# Substitutions in a nanobody against a Providencia LysR substrate-binding protein

The target is a LysR substrate-binding domain-containing protein from Providencia.

Target sequence: MALRRNDFKWNDNIHSTRICAERMGVVKRVDDTPYQRMNLLTPSSRPTVWETWQSRTGVNLQGNKRINFEHFYLCLQAALAGQGIAMASFLMVADEIKSGQLMAPEGFIEDGSAYYILAPKMLNTHSAGGIFMEWLIENVNQSLQLTQ

Starting nanobody, numbered sequentially along the chain: QVQLVESGGGSVQAGGSLRLSCAASGTTHFLVIVGWFRQAPGKEREGVAALRTRRGITYYADSVKGRFTVSLDNAKNTVYLQMNSLKPEDTALYYCAATVFFSPDVLSEELYQYWGQGTQVTVSA

Computed backbone of the complex, before any changes:
């Protein structure tokens, strides 16, 4: 059993259960600073993240300074410290959004991908795997505030 | 933690006006769109108006364009729906809703994460 984004093709014999859409957004520390001139905190693993987002939204950030980091987590820490803007999945920063540590000036936008649970066969709700899947779905829904 | 409380509903004669308020409390600075929805008896809930808070862009259903106006008072964390030239077909339970998400289809209720309890608007012939 694996939790994966559908940004690759998997074997037709694998069962998949869609959990939720991927939603991406620009995030910054909560303050009155406009985000449009802030530094672009850029993870080495995803160097084109800003071009992709500009293309989807039409917002122009071409002149902004880039600060490179090895990992997204470092980008997030720098954003929390007010050093720039980061590109984040909502699920990765939902707690910081809810707590008021981060804000997303343009919101989070679906990118056409989604999160799936992959398993070799359909999970029975009474099996250990099925119980875990239901727990995971519930926790994702709570992060999205889709239940109560 | 976000709470939305609607007020300002009531009964009015056709041609009259009402102003609905949606007061937001809790940690609200992350909200991107505030919308108004309505549900008439026996009908599906439908989007009426929305405001993209930081851009100031407003959206309206065709059935209310020119009659309804949505606005924001940042100081009070309150969104208003001014309803003018009311018709009996505007009779419904009106909901305030809010989201951190953005989509071009801003009047789709699936976009919204937070919902108020609703306030009744009744328009007499």
């Amino acid at each position: 059993m694996a939790l994966r984004r559908n940004d690759f093709k998997w074997n037709d014999n694998i069962h998949s259960t869609r959990i939720c859409a991927e939603r991406m957004g620009v995030v910054k520390r909560v303050d009155d600073t406009p985000y449009q001139r802030m530094n672009l905190l850029t993870p080495s693993s995803r160097p084109t993240v800003w071009e992709t987002w500009q293309s989807r939204t039409g917002v122009n950030l071409q002149g902004n300074k880039r600060i490179n980091f090895e990992h997204f987590y470092l980008c997030l820490q720098a954003a929390l410290a007010g050093q720039g803007i980061a590109m984040a999945s909502f699920l990765m920063v939902a707690d910081e959004i809810k707590s008021g540590q981060l804000m997303a000036p343009e919101g989070f936008i679906e990118d056409g991908s989604a999160y799936y649970i992959l398993a070799p066969k359909m999970l029975n709700t009474h099996s250990a795997g099925g119980i875990f899947m239901e727990w995971l779905i519930e926790n994702v829904n709570q992060s999205l505030q889709l239940t109560q | 933690q976000v709470q939305l409380v609607e007020s300002g509903g009531g009964s009015v004669q056709a041609g009259g006006s009402l102003r609905l308020s949606c007061a937001a409390s809790g940690t609200t600075h992350f909200l991107v769109i505030v919308g108004w929805f309505r549900q008439a008896p026996g009908k599906e809930r439908e989007g009426v108006a929305a405001l993209r808070t930081r851009r100031g862009i407003t959206y309206y259903a065709d059935s209310v364009k020119g009659r309804f106006t949505v606005s924001l008072d940042n100081a009070k964390n309150t969104v208003y729906l001014q309803m003018n030239s009311l018709k009996p077909e505007d009779t419904a339970l009106y909901y305030c809703a809010a989201t951190v998400f953005f989509s071009p289809d801003v009047l789709s209720e699936e976009l919204y994460q937070y919902w108020g309890q609703g306030t009744q608007v009744t328009v007499s012939a």

All structures and binding outcomes here are computed predictions, and none comes from an assay.

Step 1. The substitution is F101Y in the nanobody's CDR3, where F101 rests against target R23, F90 and F108. The variant is predicted to bind more weakly, so the starting sequence remains the working design. Y101 keeps the same neighbors, which suggests that its added hydroxyl is poorly accommodated beside the target's aromatic rings.

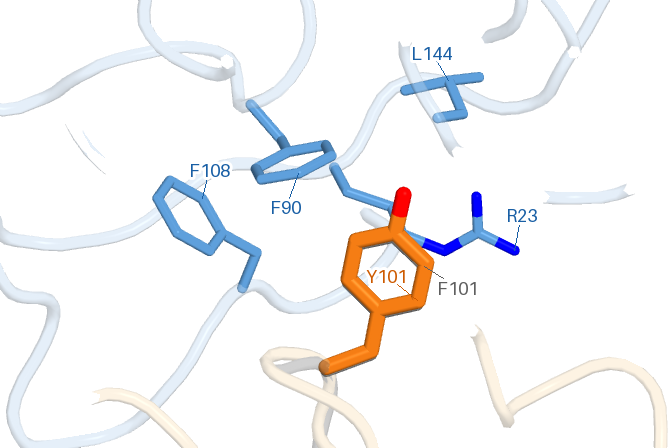
F101Y beside target R23, F90, F108 and L144, with the old side chain gray, the new one orange and target residues blue. Each close-up shows one of several predicted models, with close polar atoms joined by dashes; a bond that most other predictions lack is treated as absent in the text.

Step 2. F102Y/L111I changes two CDR3 residues. F102 lies against target I109 and forms a backbone hydrogen bond with target F108, while L111 has no steady contact. The pair is predicted to weaken binding and is dropped. Y102 keeps the old interactions and I111 gains none, so the contacts do not explain the loss.

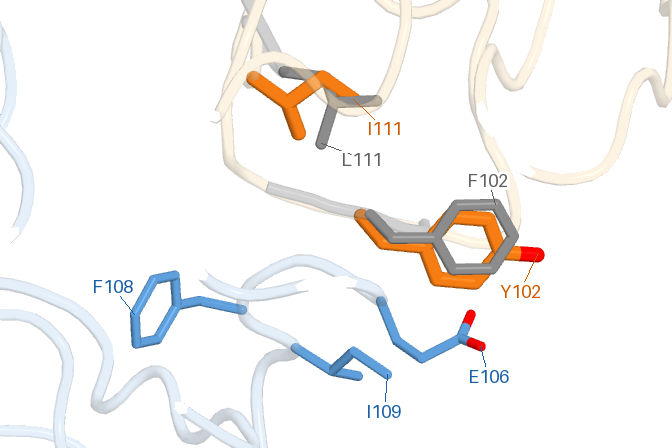
F102Y/L111I with target E106, F108 and I109.

Step 3. H29S/R55N/F101E alters all three CDRs. H29 touches target V30, G100 and M103, R55 forms a salt bridge with target E106, and F101 sits against target R23, F90 and F108. Predicted binding is much weaker, and the variant is discarded. It cannot be placed reliably on the target. A shorter side chain at 29, a lost charge at 55 and a carboxylate among aromatic rings could each contribute.

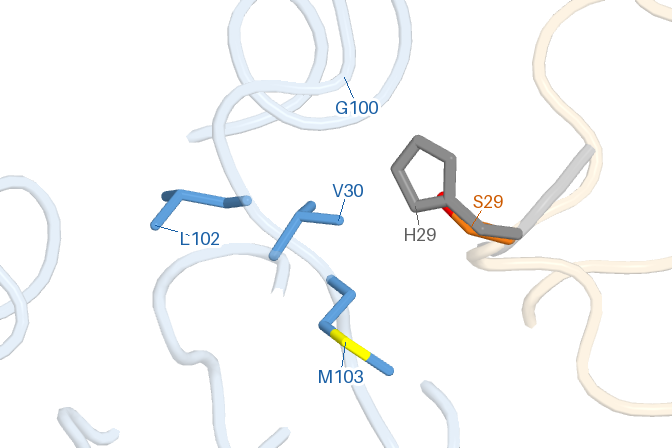
H29S, overlaid on the earlier design's pose, with target V30, G100, L102 and M103.

Step 4. F101L/F102L replaces adjacent CDR3 rings, the first contacting target R23, F90 and F108, the second target F108 and I109. This is predicted to be very harmful and is not kept. No dependable complex emerges. Leucine is hydrophobic too, so the size or flat shape of phenylalanine probably matters at one or both positions.

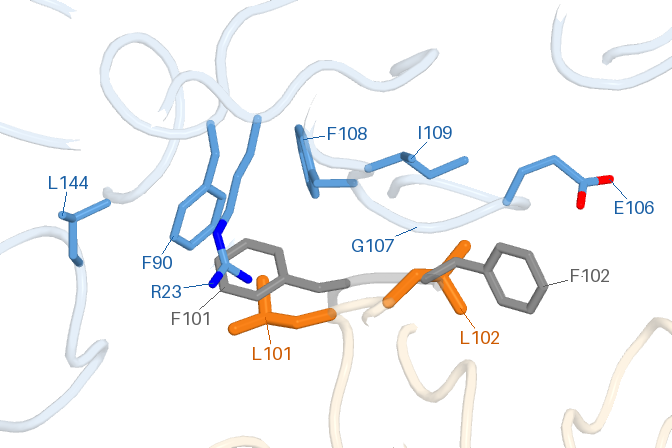
F101L/F102L with target R23, F90, E106, G107, F108, I109 and L144.

Step 5. Next comes R52M/R55Y/Q113E. Both CDR2 arginines form salt bridges with target E106, and Q113 in CDR3 hydrogen-bonds to the backbone of target L144. The variant is predicted to bind far more weakly and is set aside. Its position on the target is uncertain. Neither replacement in CDR2 can balance the glutamate's charge, and E113 lacks glutamine's hydrogen-bond donor, though these effects cannot be separated.

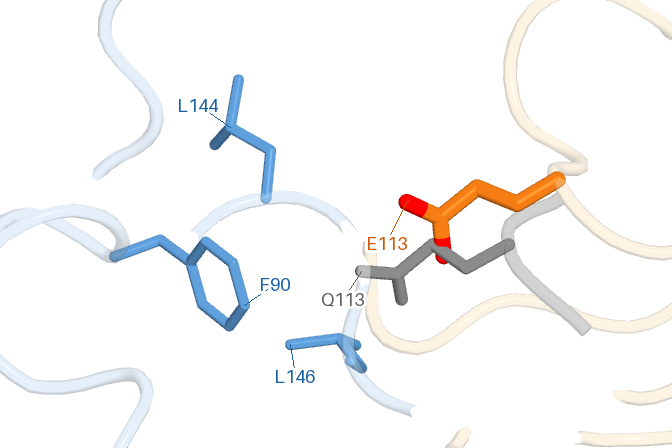
Q113E with target F90, L144 and L146.

Step 6. V106A shortens a CDR3 residue that makes no steady contact with the target. The substitution is predicted to be harmless, with binding about the same, and the working design stays as it is. A106 also stays clear of the target, which probably explains the indifference.

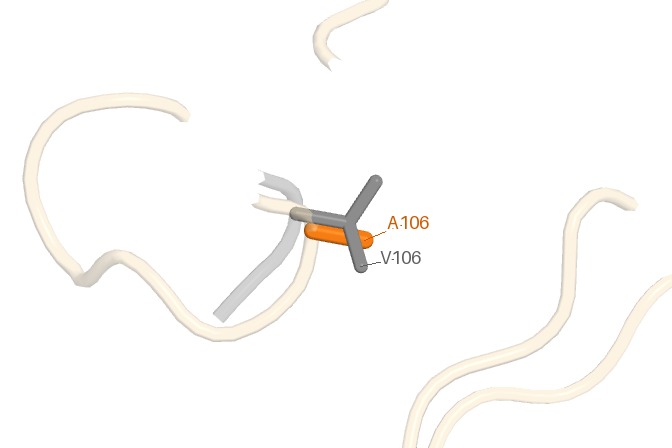
V106A, with no target residue close enough to be drawn.

Step 7. R52Y, alone, replaces a CDR2 arginine that pairs with target E106. It is predicted to weaken binding sharply and is rejected. The nanobody no longer has a well-defined placement. Tyrosine can donate a hydrogen bond but carries no positive charge, so the salt bridge from position 52 is probably important.

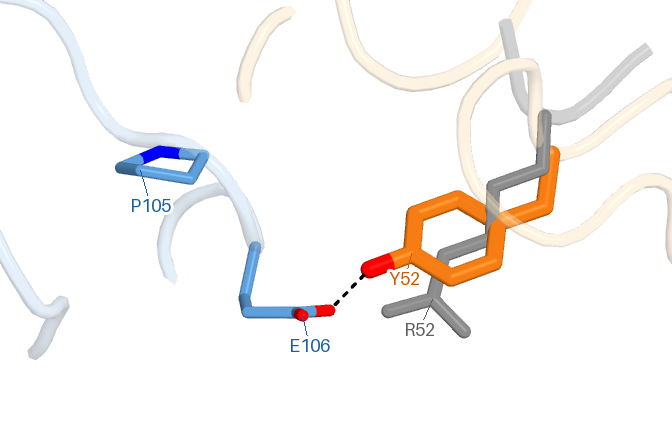
R52Y with target P105 and E106.

Step 8. F30V/V32K/F102V spans CDR1 and CDR3. Nanobody F30 touches target I97, nanobody V32 touches target E106 and G107, and F102 meets target F108 and I109. The variant is predicted to bind much more weakly and goes no further. It yields no trustworthy complex. Lysine may be too long for the space beside target G107, or the valines too small to replace the rings.

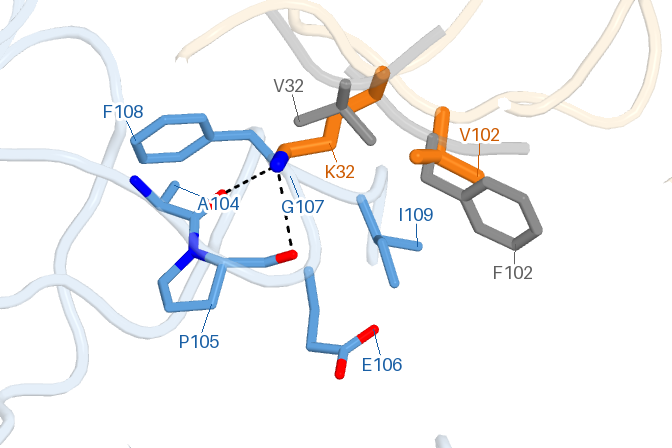
V32K/F102V with target A104, P105, E106, G107, F108 and I109.

Step 9. In H29R/R55Y, the CDR1 histidine starts against target V30, G100 and M103, and the CDR2 arginine starts in a salt bridge with target E106. The pair is predicted to strengthen binding and becomes the working design. R29 still touches target V30, and now hydrogen-bonds to the backbone of target D31 and forms a salt bridge with target D32. Y55 lies against target E106 and hydrogen-bonds to it, while nanobody V32 loses contact with that glutamate. Arginine's reach plausibly suits the acidic loop, and R52 remains to supply charge at E106, but neither substitution can be credited alone.

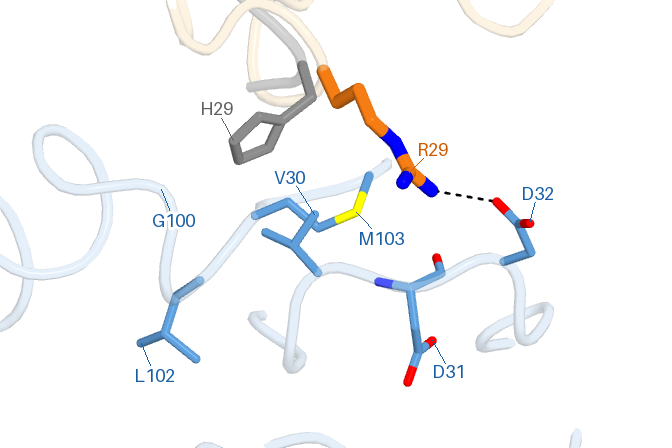
H29R with target V30, D31, D32, G100, L102 and M103.

Step 10. L111I is tried by itself, at a CDR3 position with no steady target contact. It is predicted to be very harmful, and the working design keeps L111. I111 makes no steady contact either, leaving the loss unexplained by the interface. Branching nearer the backbone might alter the loop's shape.

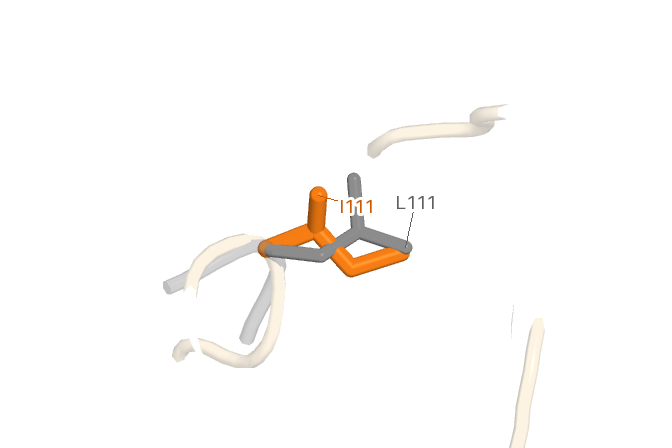
L111I, with no target residue near enough to be drawn.

Step 11. The substitutions are F30T/V106A/L111I. In the working design, F30 in CDR1 touches target I97 and M103, while V106 and L111 have no steady contacts. This variant is predicted to bind more tightly, and all three are carried forward. T30 sits against target V30 and M103, A106 stays out of contact, and I111 grazes target L146. Elsewhere, nanobody Q1 reaches target K98, R54 gains a salt bridge with target E106, and V100 meets target I97. R29 loses its contacts with target V30 and D31. A smaller residue at 30 may let the nanobody settle differently, though it is not tested alone. Set beside step 10, the result shows that the predicted effect of L111I depends on the surrounding sequence.

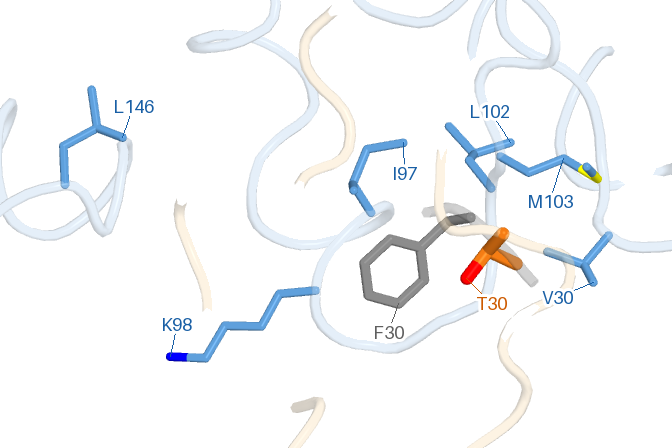
F30T with target V30, I97, K98, L102, M103 and L146.

Step 12. T30R changes the CDR1 threonine lying against target V30 and M103. Binding is predicted to be far weaker, so T30 stays. No reliable arrangement is found for the complex. This hydrophobic patch has accommodated both phenylalanine and threonine, so arginine's charge and length are likelier problems than bulk alone.

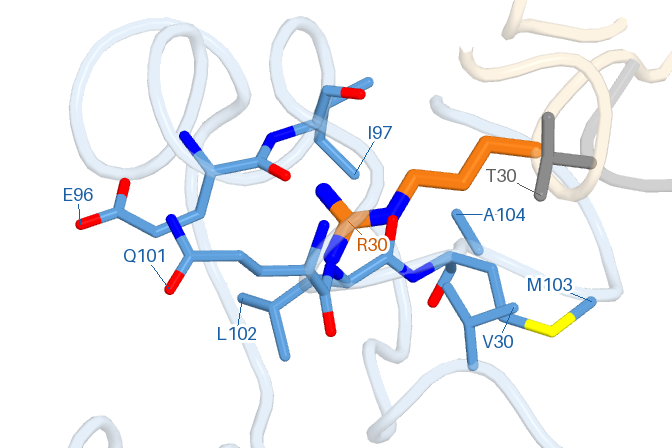
T30R, overlaid on the earlier design's pose, with target V30, E96, I97, Q101, L102, M103 and A104.

Step 13. F101Y/E110W/Q113N falls entirely in CDR3. F101 contacts target R23, F90, F108 and L146, and E110 brushes target L146. Q113 hydrogen-bonds to the backbone of target L144 and touches target Q145. The combination is predicted to weaken binding greatly and is dropped. Its placement is unresolved. F101Y was already unfavorable in step 1, and the bulky W110 or the shorter reach of N113 may add to the cost.

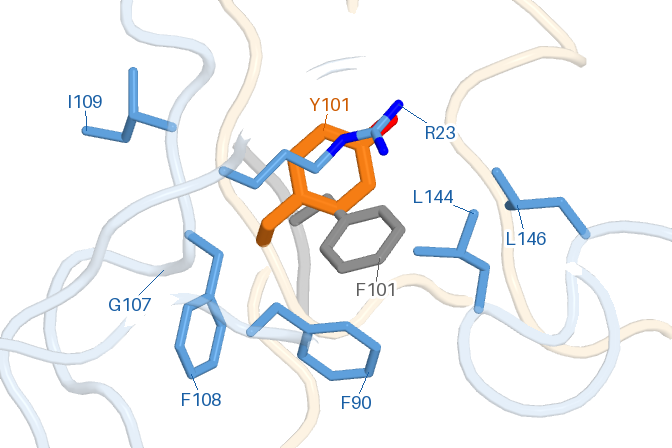
F101Y, overlaid on the earlier design's pose, with target R23, F90, G107, F108, I109, L144 and L146.

Step 14. R29N/E110Y/I111S replaces the CDR1 arginine paired with target D32 and two CDR3 residues that lightly touch target L146. The variant is predicted to bind much more weakly and is not adopted. It has no dependable position on the target. Asparagine cannot keep the salt bridge, a plausible cause, although the CDR3 substitutions may also disturb their loop.

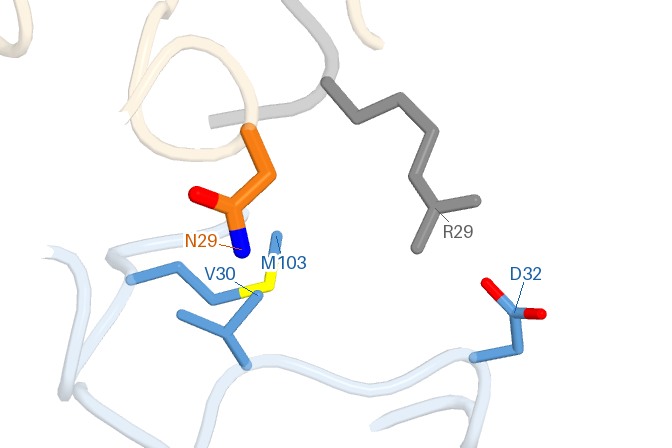
R29N, overlaid on the earlier design's pose, with target V30, D32 and M103.

Step 15. Y112W enlarges a CDR3 ring that only skims target Q145 and L146. It is predicted to be helpful and joins the working design. W112 touches the same residues just as lightly, and the contacts shift elsewhere. Nanobody T27 gains a hydrogen bond to the backbone of target K98 and settles against target S99 and G100. T30 loses target V30, and nanobody Y114 loses a hydrogen bond to target Q145. The benefit therefore looks indirect, perhaps through the shape of CDR3 or the nanobody's tilt.

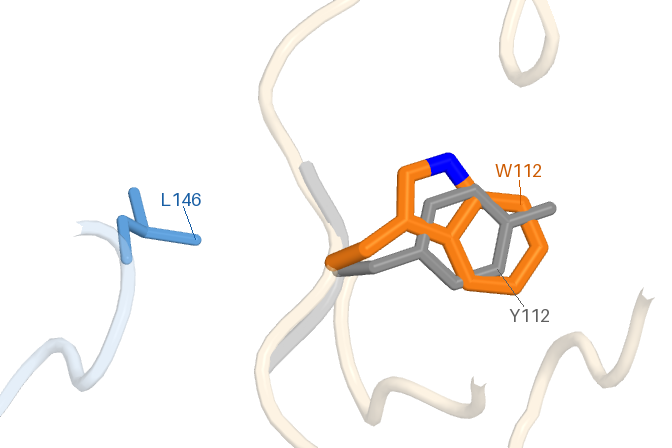
Y112W with target L146.

Step 16. R52Y/Y55I changes two CDR2 partners of target E106: R52 forms a salt bridge with it, and Y55 rests against it and donates a hydrogen bond. The pair is predicted to be very harmful and is discarded. The complex is not reliably defined. Isoleucine cannot supply that hydrogen bond, but step 7 suggests that R52Y could account for the loss by itself.

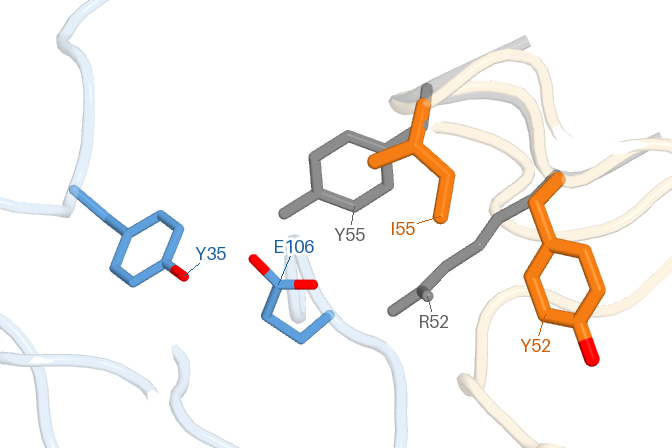
R52Y/Y55I, overlaid on the earlier design's pose, with target Y35 and E106.

Step 17. R52Y is applied alone to the current working design, where R52 still pairs with target E106. Once more the variant is predicted to bind far more weakly, and R52 is retained. Its placement is again uncertain. Even with R54 and Y55 available to engage the glutamate, arginine appears to be needed at 52.

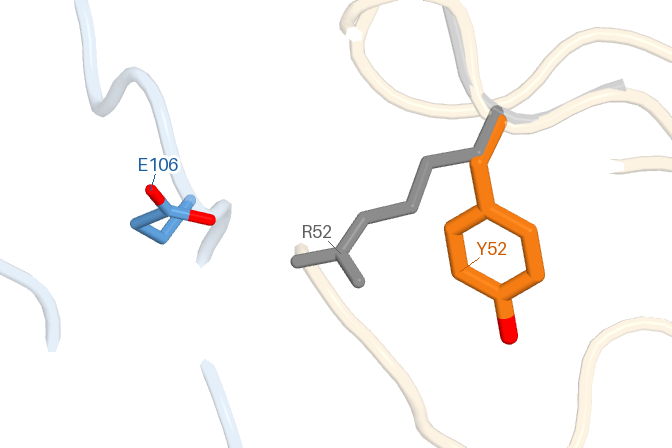
R52Y, overlaid on the earlier design's pose, with target E106.

The best design overall is the working design from step 15, carrying H29R/F30T/R55Y/V106A/L111I/Y112W. It is predicted to bind far more tightly than the start, and its interface is modelled with confidence.

Final sequence: QVQLVESGGGSVQAGGSLRLSCAASGTTRTLVIVGWFRQAPGKEREGVAALRTRYGITYYADSVKGRFTVSLDNAKNTVYLQMNSLKPEDTALYYCAATVFFSPDALSEEIWQYWGQGTQVTVSA

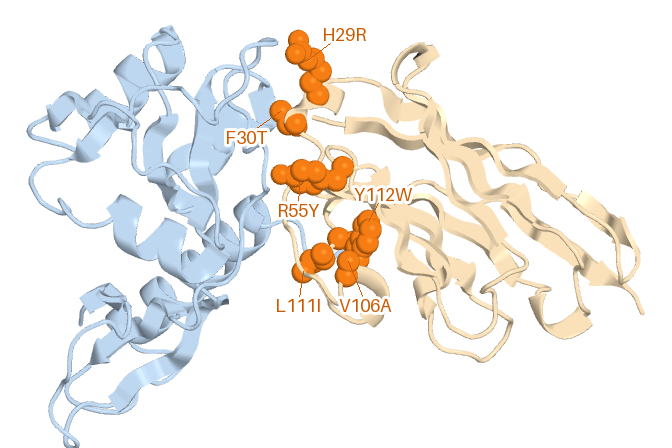
The whole final complex, with the target pale blue, the nanobody pale orange and side chains that differ from the start as orange spheres.

For this target, the predictions favor a hydrophobic stretch of CDR3 with polar anchors around it. Nanobody V100 and F102 hydrogen-bond through their backbones to target F108, while the side chains at 100 to 102 cover target F90, I97, F108 and I109. Phenylalanine is preferred at 101, where even tyrosine is predicted to weaken binding, and no tested variant that replaces F102 does as well. Q113 offers a hydrogen bond to the backbone of target L144.

Target E106 is best served by arginine at nanobody position 52, supported by R54 and by tyrosine at 55. In CDR1, the favored design has arginine at 29 reaching target D31 and D32, a compact threonine at 30 against target M103, and a small valine at 32 beside target G107. Tryptophan is favored at 112 despite little direct contact.

The predictions argue against tyrosine at 52, arginine at 30 and replacing the rings at 101 and 102 with leucines. They also caution against carrying a peripheral substitution such as L111I from one design to another without evaluating it again.